# Reshaping a nanobody against a PqqD family protein

The target is a PqqD family protein from Thermoprotei, or possibly one domain of it.

Target sequence: MSEEHTADTGAKSRYEEIRALKPLRQGTFLGEEGEKFYVAKSEEEVYELSPLAYYIWLLCDGEHTVEDVANTISSEVNMPLEDIVEPLVEVLESLHGAQLVVY

Starting nanobody: QVQLQESGGGLVQPGGSLRLSCAASGFTGSFYEDSWVRQAPGEGREWVSRIISSDGSTYYADSVKGRFTIARDNVKNTLYLLMDSLKSDDTAVYYCARGNLLVYPVRNPYYWGQGTQVTVSS

Modelled complex:
């Protein structure tokens, strides 16, 4: 907890745990306003997603692995895979914690 | 599970100083906003200060600008509020709150601590 390499180890370790899983988005897209994207799990559970979280949520189609998603993002934004993995895991874990994706 | 725990409150005289702490545990990720929010007796919650994890930017309510400073120790995963020049109007329960910068539940966007009492009395 709270050490620099602990944060690195956490995200990289978590990636290895989930890289072969096929995340499936949950909820219904309601619309966007500015750079804010709204997804409803129910009439009473609505979430505001950042642009990055929404983009990754859309990629979670249940047919592609987390590794496939990482490679897709790497190719689309022209960034090395090693720069994609940590932010991707953080977004996926945020979405998973809100039950907006399931593995 | 996730937890926010405030400490450092107490009784001080007007013009005094206090440092509040908020220890965070069980949270993962590095994209969040941390806030101090206070509630005086019989009043609603007032957002006092906020710090954004990604760029360190800070915000202060007009009522505390120049007197309060929000800071974060990422090694200890602890949020601070340094309060100077305290006034009787600062008397309140002070809560820390954390919101996820990536995914916000609209109804209940924040995790909350249990609060710490600050009393400024002459």
């Amino acid at each position: 907890m709270s050490e620099e390499h602990t944060a690195d180890t956490g995200a990289k370790s978590r990636y290895e745990e989930i890289r072969a899983l096929k995340p499936l988005r949950q909820g219904t897209f309601l619309g966007e306003e500015g750079e804010k994207f709204y997804v409803a799990k129910s009439e009473e559970e609505v979430y505001e997603l950042s642009p990055l979280a929404y983009y990754i949520w859309l990629l979670c189609d249940g047919e592609h692995t987390v590794e496939d998603v990482a490679n897709t993002i790497s190719s689309e934004v022209n960034m090395p895979l090693e720069d994609i993995v940590e932010p991707l895991v953080e977004v996926l874990e945020s979405l998973h914690g809100a039950q907006l994706v399931v593995y | 599970q996730v937890q926010l725990q405030e400490s450092g409150g107490g009784l001080v005289q007007p013009g005094g100083s206090l440092r509040l702490s908020c220890a965070a545990s069980g949270f993962t990720g590095s994209f969040y906003e941390d806030s101090w929010v206070r509630q005086a007796p019989g009043e609603g919650r007032e957002w006092v200060s906020r710090i954004i994890s990604s760029d360190g930017s800070t915000y202060y309510a007009d009522s505390v600008k120049g007197r309060f400073t929000i800071a974060r120790d990422n090694v200890k995963n602890t949020l601070y509020l340094l309060m100077d020049s305290l006034k009787s109007d600062d008397t309140a329960v002070y809560y820390c709150a954390r919101g996820n910068l990536l995914v916000y539940p609209v109804r209940n966007p924040y995790y909350w601590g249990q609060g710490t009492q600050v009393t400024v009395s002459s």

The site joins a target strand, including V46, Y47 and E48, to a helix bearing E90, V91, S94 and L95. The nanobody's CDR3 loop runs along the strand and reaches the helix, while CDR1 sits by the target's E90. Residues are numbered sequentially along each chain, with no antibody numbering scheme.

All structures and binding changes here are computed rather than measured. Each round applies script-chosen substitutions to the best design so far, the incumbent.

## Round 1: G29N/L101F

G29 in CDR1 grazes the target's E90, and L101 in CDR3 grazes its S50. Suppose G29N/L101F were present: would this be a poorer binder?

Prediction: Yes, a poorer one.

The variant cannot be placed reliably on the target, and such light original contacts do not explain the loss. The starting design stays.

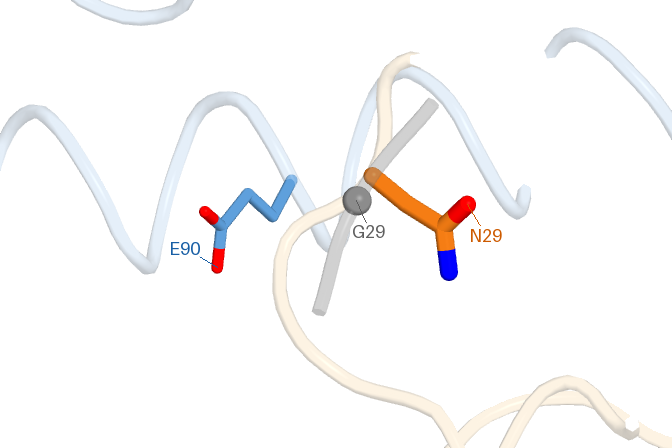
G29N near target E90, with the old side chain in gray, the new one in orange and the target in blue. In every panel, a dashed line is a polar contact in that particular model; the description keeps to bonds found in a majority of the models.

## Round 2: Y104P/R107K

In CDR3, Y104 rests against the target's E48 and shares a backbone hydrogen bond with it, while R107 skims target E44. What does Y104P/R107K do to target engagement?

Prediction: Probably weaker engagement.

The new pose is uncertain. Proline lacks a backbone NH and pairs poorly with strands, making it the likelier culprit, though R107K may contribute.

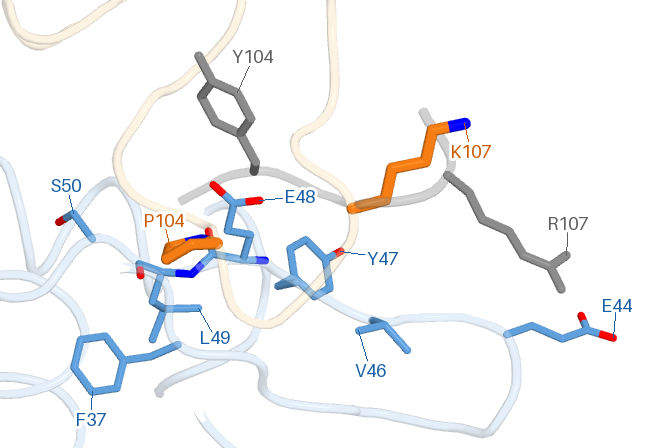
Y104P/R107K laid onto the earlier design's pose, along target residues including E44, Y47 and E48.

## Round 3: F31D/P105F

F31 in CDR1 leans on the target's E90, and P105 in CDR3 on its Y47. Does binding go down after F31D/P105F?

Prediction: Yes, modelled binding goes down.

No dependable pose emerges. Aspartate could repel E90, or phenylalanine could crowd the strand; the pair leaves both possibilities open.

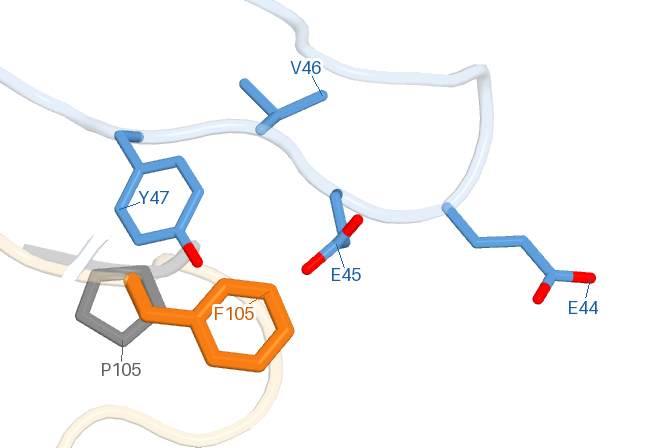
P105F beside target E44, E45, V46 and Y47.

## Round 4: F31D/Y104F

The binder's F31 and Y104 lie against target E90 and E48, respectively. Were it to carry F31D/Y104F, how would it fare?

Prediction: Likely worse than the incumbent.

The new contacts are unresolved. Y104F removes only a hydroxyl, and F31D recurs from the last loss, so suspicion falls on putting an acid beside E90, without proof.

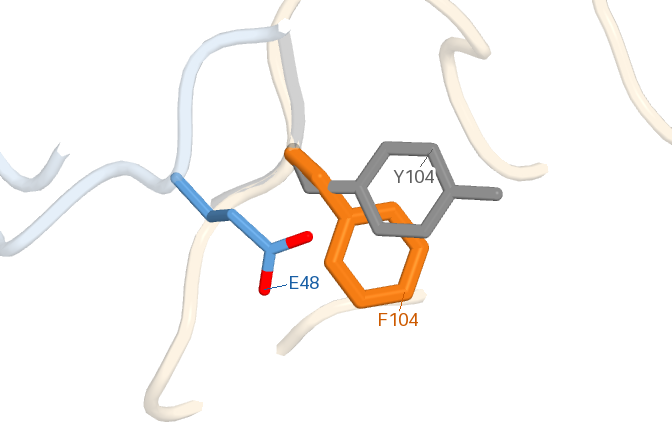
Y104F next to target E48.

## Round 5: L102P/R107K

L102 in CDR3 bonds backbone to backbone with target S50 and nestles against V91 and S94. Binder R107 only brushes target E44. How does L102P/R107K compare with the incumbent?

Prediction: It probably underperforms.

There is no trustworthy pose to inspect, but proline could disrupt both the backbone bond and the helix packing. The share of R107K remains unknown.

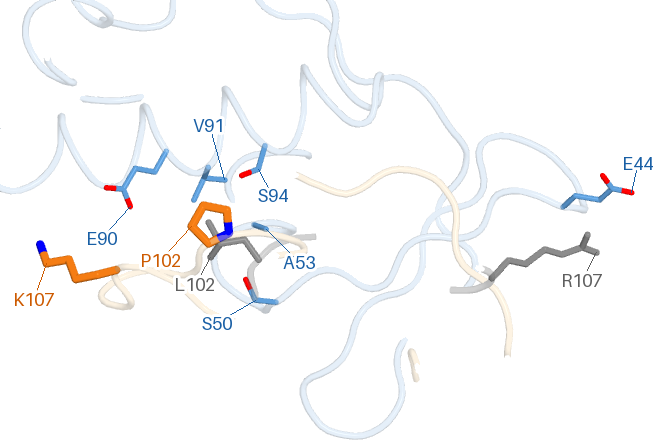
L102P/R107K with target residues including E44, S50, V91 and S94.

## Round 6: N100D

N100 in CDR3 hydrogen-bonds to the target's S94. Would N100D be a step backward?

Prediction: Yes, binding is expected to worsen.

Although the pose is unclear, this loss belongs to a single substitution. Aspartate has nearly asparagine's shape, but gives up the amide's hydrogen bond donor and brings negative charge toward an acidic helix. Either difference could matter.

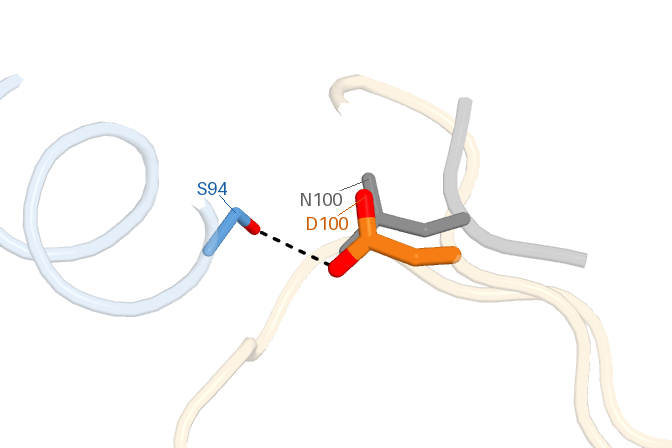
N100D beside target S94.

## Round 7: S30V/F31L

In CDR1, S30 hydrogen-bonds to target E90 through both backbone and side chain, while F31 presses against the same glutamate. Suppose S30V/F31L were present: would the nanobody bind more poorly?

Prediction: Yes, it likely would.

With no settled pose, the cause is uncertain. Valine cannot replace serine's hydroxyl bond, and leucine may fit differently from the flat ring.

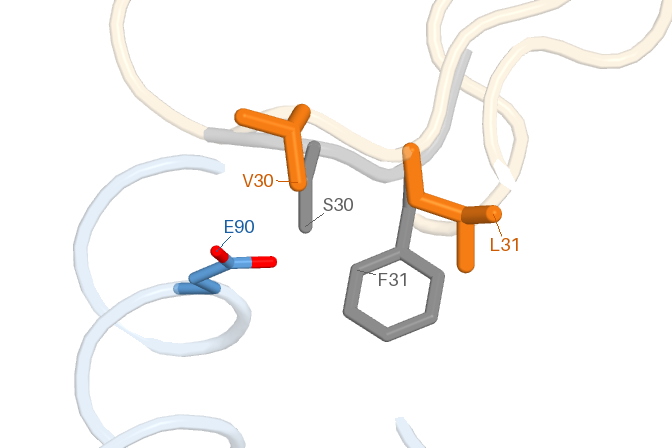
S30V/F31L laid onto the earlier design's pose, near target E90.

## Round 8: V106A

V106 in CDR3 sits among the target's Y38, V46 and Y47, pairing its backbone with V46. What is the consequence of V106A for engagement?

Prediction: Engagement probably weakens.

The variant's placement is doubtful. Alanine can still form backbone bonds, so the likely cost is the hydrophobic packing supplied by valine's branched side chain.

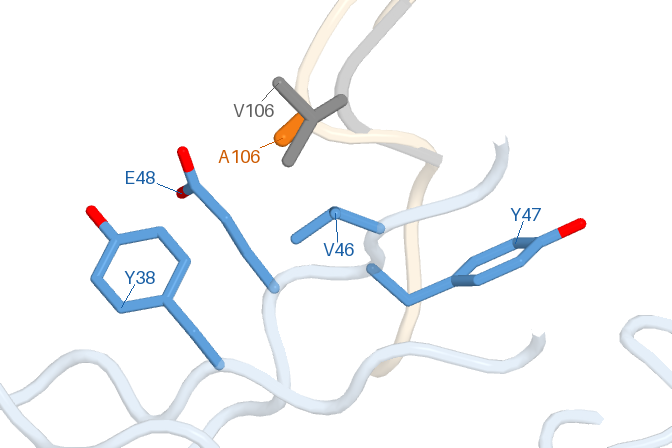
V106A among target Y38, V46, Y47 and E48.

## Round 9: N100D/R107S

Binder N100 bonds to target S94, while R107 has only marginal contact with target E44. After N100D/R107S, does binding fall?

Prediction: Yes, computed binding falls.

No reliable structure results. N100D already loses alone, and shortening R107 does not rescue it. The starting design is still the incumbent.

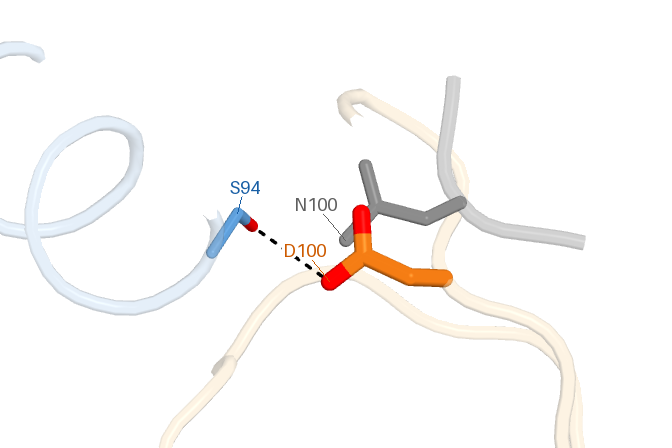
N100D and the target's S94.

## Round 10: Y104R/P105R

Binder Y104 and P105 lie along the target strand, against E48 and Y47 respectively. Were the binder to carry Y104R/P105R, how would it fare?

Prediction: Likely better than the incumbent.

R104 keeps the backbone bond to E48 but loses tyrosine's packing, and R105 still rests on Y47. Over in CDR1, T28 gains a hydrogen bond to the backbone of target E93. Positive charge plausibly suits this glutamate-rich stretch, though no salt bridge appears and neither arginine can claim sole credit. Both carry forward.

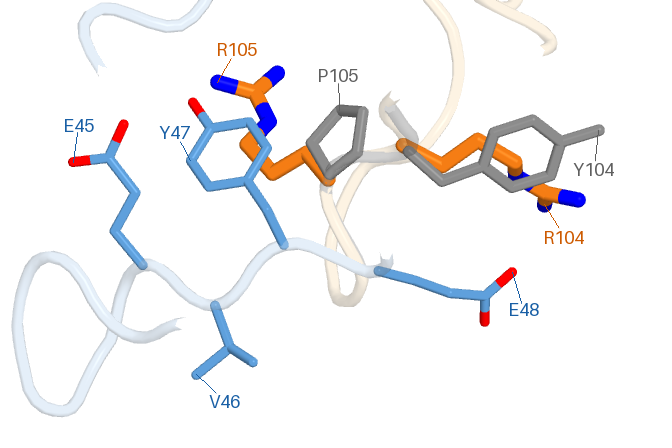
Y104R/P105R along target E45, V46, Y47 and E48.

## Round 11: S30N/N100T

Binder S30 and N100 hydrogen-bond to the target helix at E90 and S94. How does S30N/N100T measure up to the incumbent?

Prediction: It probably underperforms by a wide margin.

The pose is unresolved. Both replacements are polar, but hydrogen bonds depend on reach and angle, so the pair may disturb both attachments to the helix at once.

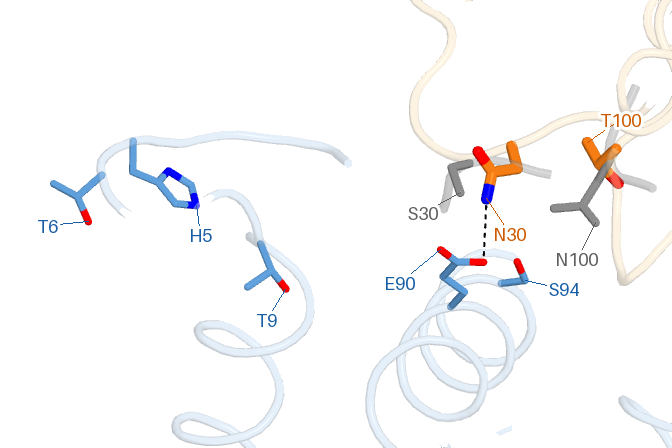
S30N/N100T with target residues including T9, E90 and S94.

## Round 12: T28Q/S30R

In CDR1, T28 bonds to the backbone of target E93, and S30 to E90. Would T28Q/S30R be a step backward?

Prediction: No, more like standing still.

Q28 lies against target E93 and G97 and bonds to the G97 backbone. R30 keeps the backbone bond to E90, adding packing and a salt bridge. The cost of ordering longer, flexible side chains may offset these contacts. Neither substitution is kept.

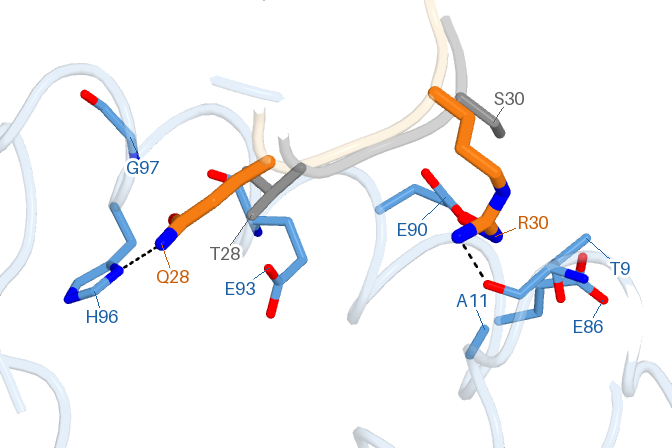
T28Q/S30R with target residues including E90, E93 and G97.

## Round 13: S30Y/V103Y

Binder S30 bonds to target E90. V103 in CDR3 fits between the target's strand and helix, touching Y47, S94 and L95. Suppose S30Y/V103Y were present: would this make a poorer binder?

Prediction: Yes, probably a poorer one.

The variant has no convincing placement. Tyrosine may be too large for valine's niche, and at position 30 its hydroxyl may overshoot E90.

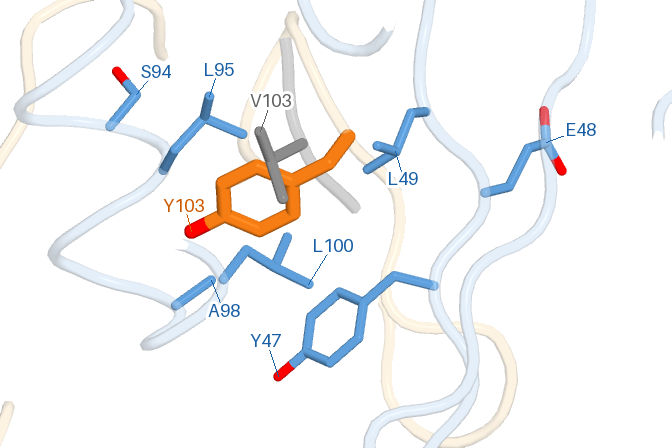
V103Y amid target residues including Y47, L49, S94 and L95.

## Round 14: R104I

The binder's R104 pairs its backbone with target E48. What does R104I mean for engagement?

Prediction: Probably weaker engagement.

Isoleucine generally suits strands, so the loss suggests that this position needs more than the right backbone shape. Removing positive charge near E48 is a plausible cause, although no firm pose confirms it.

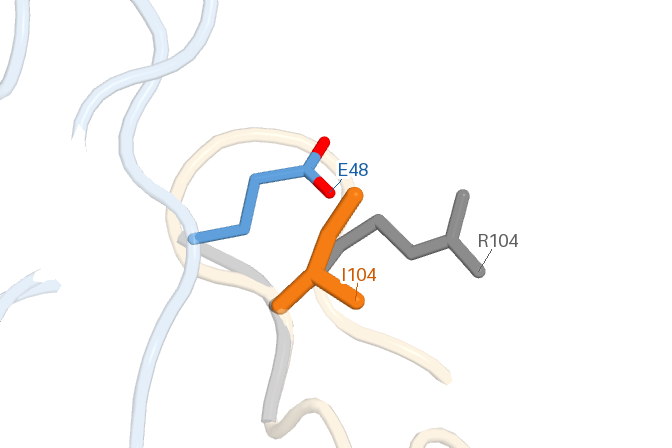
R104I beside target E48.

## Round 15: S30H/V106D

Binder S30 bonds to target E90, and V106 occupies the target patch formed by Y38, V46 and Y47. Does binding drop after S30H/V106D?

Prediction: Yes, predicted binding drops sharply.

The new contacts cannot be established. Burying aspartate in a hydrophobic patch would be costly, consistent with the V106A result, but histidine at 30 may add to the damage.

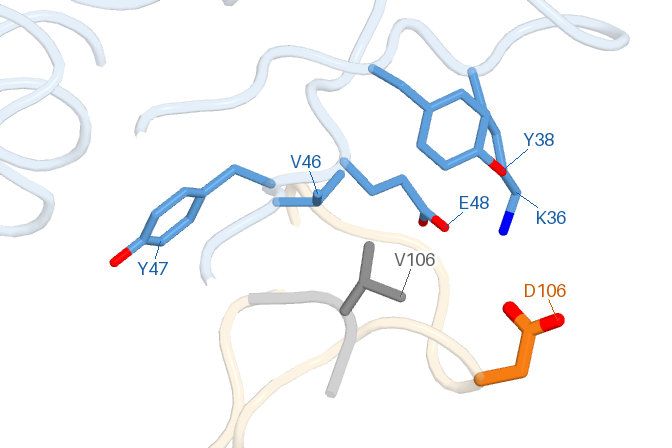
V106D laid onto the earlier design's pose, near target residues including Y38, V46 and Y47.

## Round 16: G29Y/R107S

Binder G29 lightly touches target E90 and E93, and R107 just reaches target E44. Were the binder to carry G29Y/R107S, how would it do?

Prediction: Likely better than the incumbent.

Y29 only grazes target E90 and S94, and S107 makes no lasting contact. Elsewhere, binder L102 now meets E90, and R104 forms a salt bridge with target E48 while approaching the like-charged K36. The T28 bond to target E93 and V103's packing against Y47 disappear. The benefit may therefore be indirect, through a shift in how the loops sit. Both substitutions carry forward.

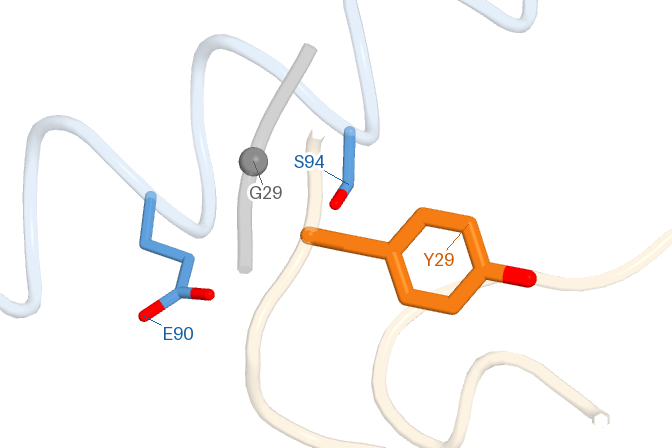
G29Y near target E90 and S94.

## Round 17: F31Y/L102T

Binder F31 now only skims target E90. L102 holds its backbone bond to target S50 and leans on E90 and V91. How does F31Y/L102T compare with the incumbent?

Prediction: It probably outperforms it.

Y31 brushes S50. T102 preserves the backbone bond and settles against target V91 and S94, while binder V103 regains Y47. Threonine's preference for extended backbones may help, but its effect cannot be separated from tyrosine's. This design becomes the incumbent.

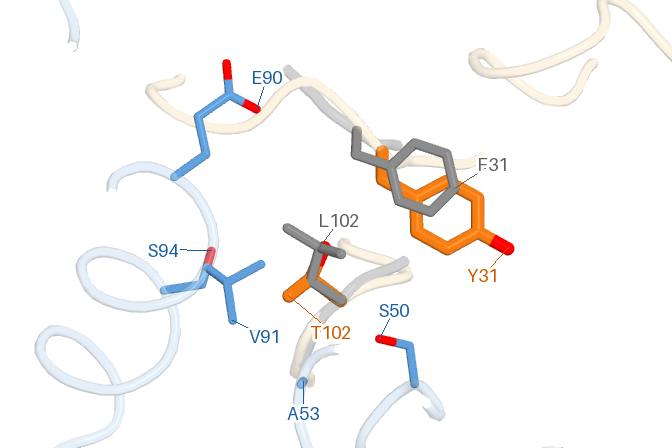
F31Y/L102T with target S50, A53, E90, V91 and S94.

## Round 18: S30K/Y110N

Binder S30 hydrogen-bonds to target E90, whereas Y110 in CDR3 has no consistent target contact. Would S30K/Y110N be a step backward?

Prediction: Yes, modelled binding worsens greatly.

K30 lies against E90 without the hydrogen bond, and N110 grazes target Y47. Binder R104 gains packing with E48, and R105 a salt bridge to target E45. However, T102 loses its packing with target V91 and S94, and V103 with L49. Those central losses may outweigh the gains, and either substitution could be responsible.

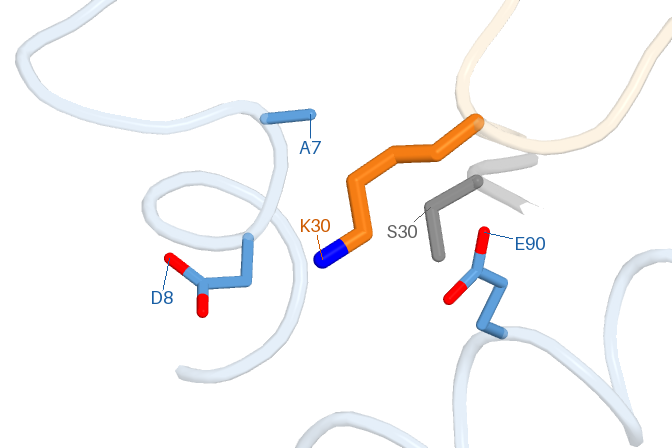
S30K with target A7, D8 and E90.

## Round 19: T102W

Binder T102 shares a backbone bond with target S50 and contacts V91 and S94. Suppose T102W were present: would this be a poorer binder?

Prediction: No, a better one.

W102 retains the S50 bond, spreads across target L52, P87, E90 and V91, and hydrogen-bonds to E90. Binder Y29 now packs against E90 too, and S30 recovers its backbone bond there. Tryptophan probably suits this surface because its broad ring covers nonpolar atoms while its NH can serve the glutamate. The substitution is kept.

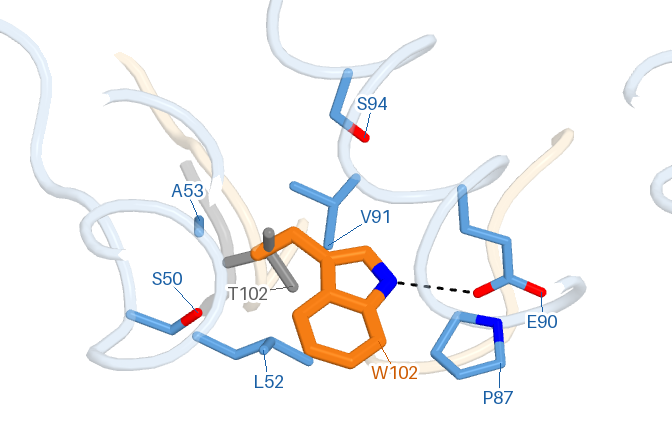
T102W among target residues including S50, L52, P87, E90 and V91.

## The resulting design

The best design overall comes from round 19. It carries G29Y/F31Y/L102W/Y104R/P105R/R107S and is predicted to bind far better than the start, with a confidently modelled interface.

Final sequence: QVQLQESGGGLVQPGGSLRLSCAASGFTYSYYEDSWVRQAPGEGREWVSRIISSDGSTYYADSVKGRFTIARDNVKNTLYLLMDSLKSDDTAVYYCARGNLWVRRVSNPYYWGQGTQVTVSS

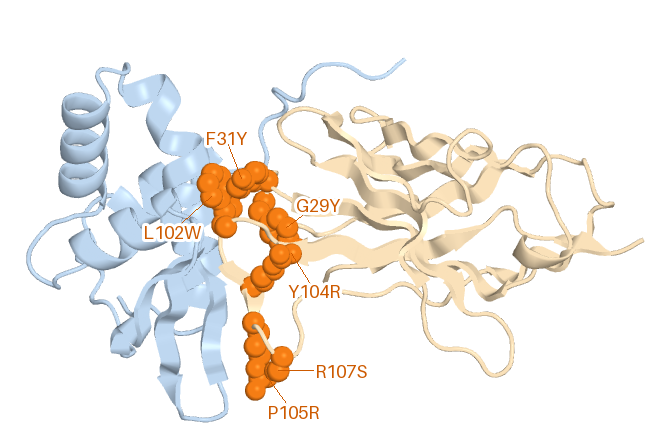
The final complex, with the target in pale blue, the binder in pale orange and side chains that differ from the start as orange spheres.

## What this target wants

The predictions favor a CDR3 whose backbone at 102, 104 and 106 pairs with target S50, E48 and V46. Tryptophan at 102 is the one gain isolated to a single substitution, though leucine and threonine also fit. Valines at 103 and 106 supply compact hydrophobic packing. Arginine suits 104, beside target E48, and arrives together with R105, which rests on Y47.

At the target helix, the predictions favor well-placed hydrogen bonds: binder S30 to E90, and N100 to S94. Arginine at 30 is tolerated alongside T28Q, but every other replacement there belongs to a losing pair. Y29, Y31 and S107 are supported only as members of pairs.

They argue against aspartate at 100, alanine at 106 and isoleucine at 104. With less certainty, since these changes come paired, they also discourage proline at 102 or 104, a bulky ring at 103, and acids at 31 or 106.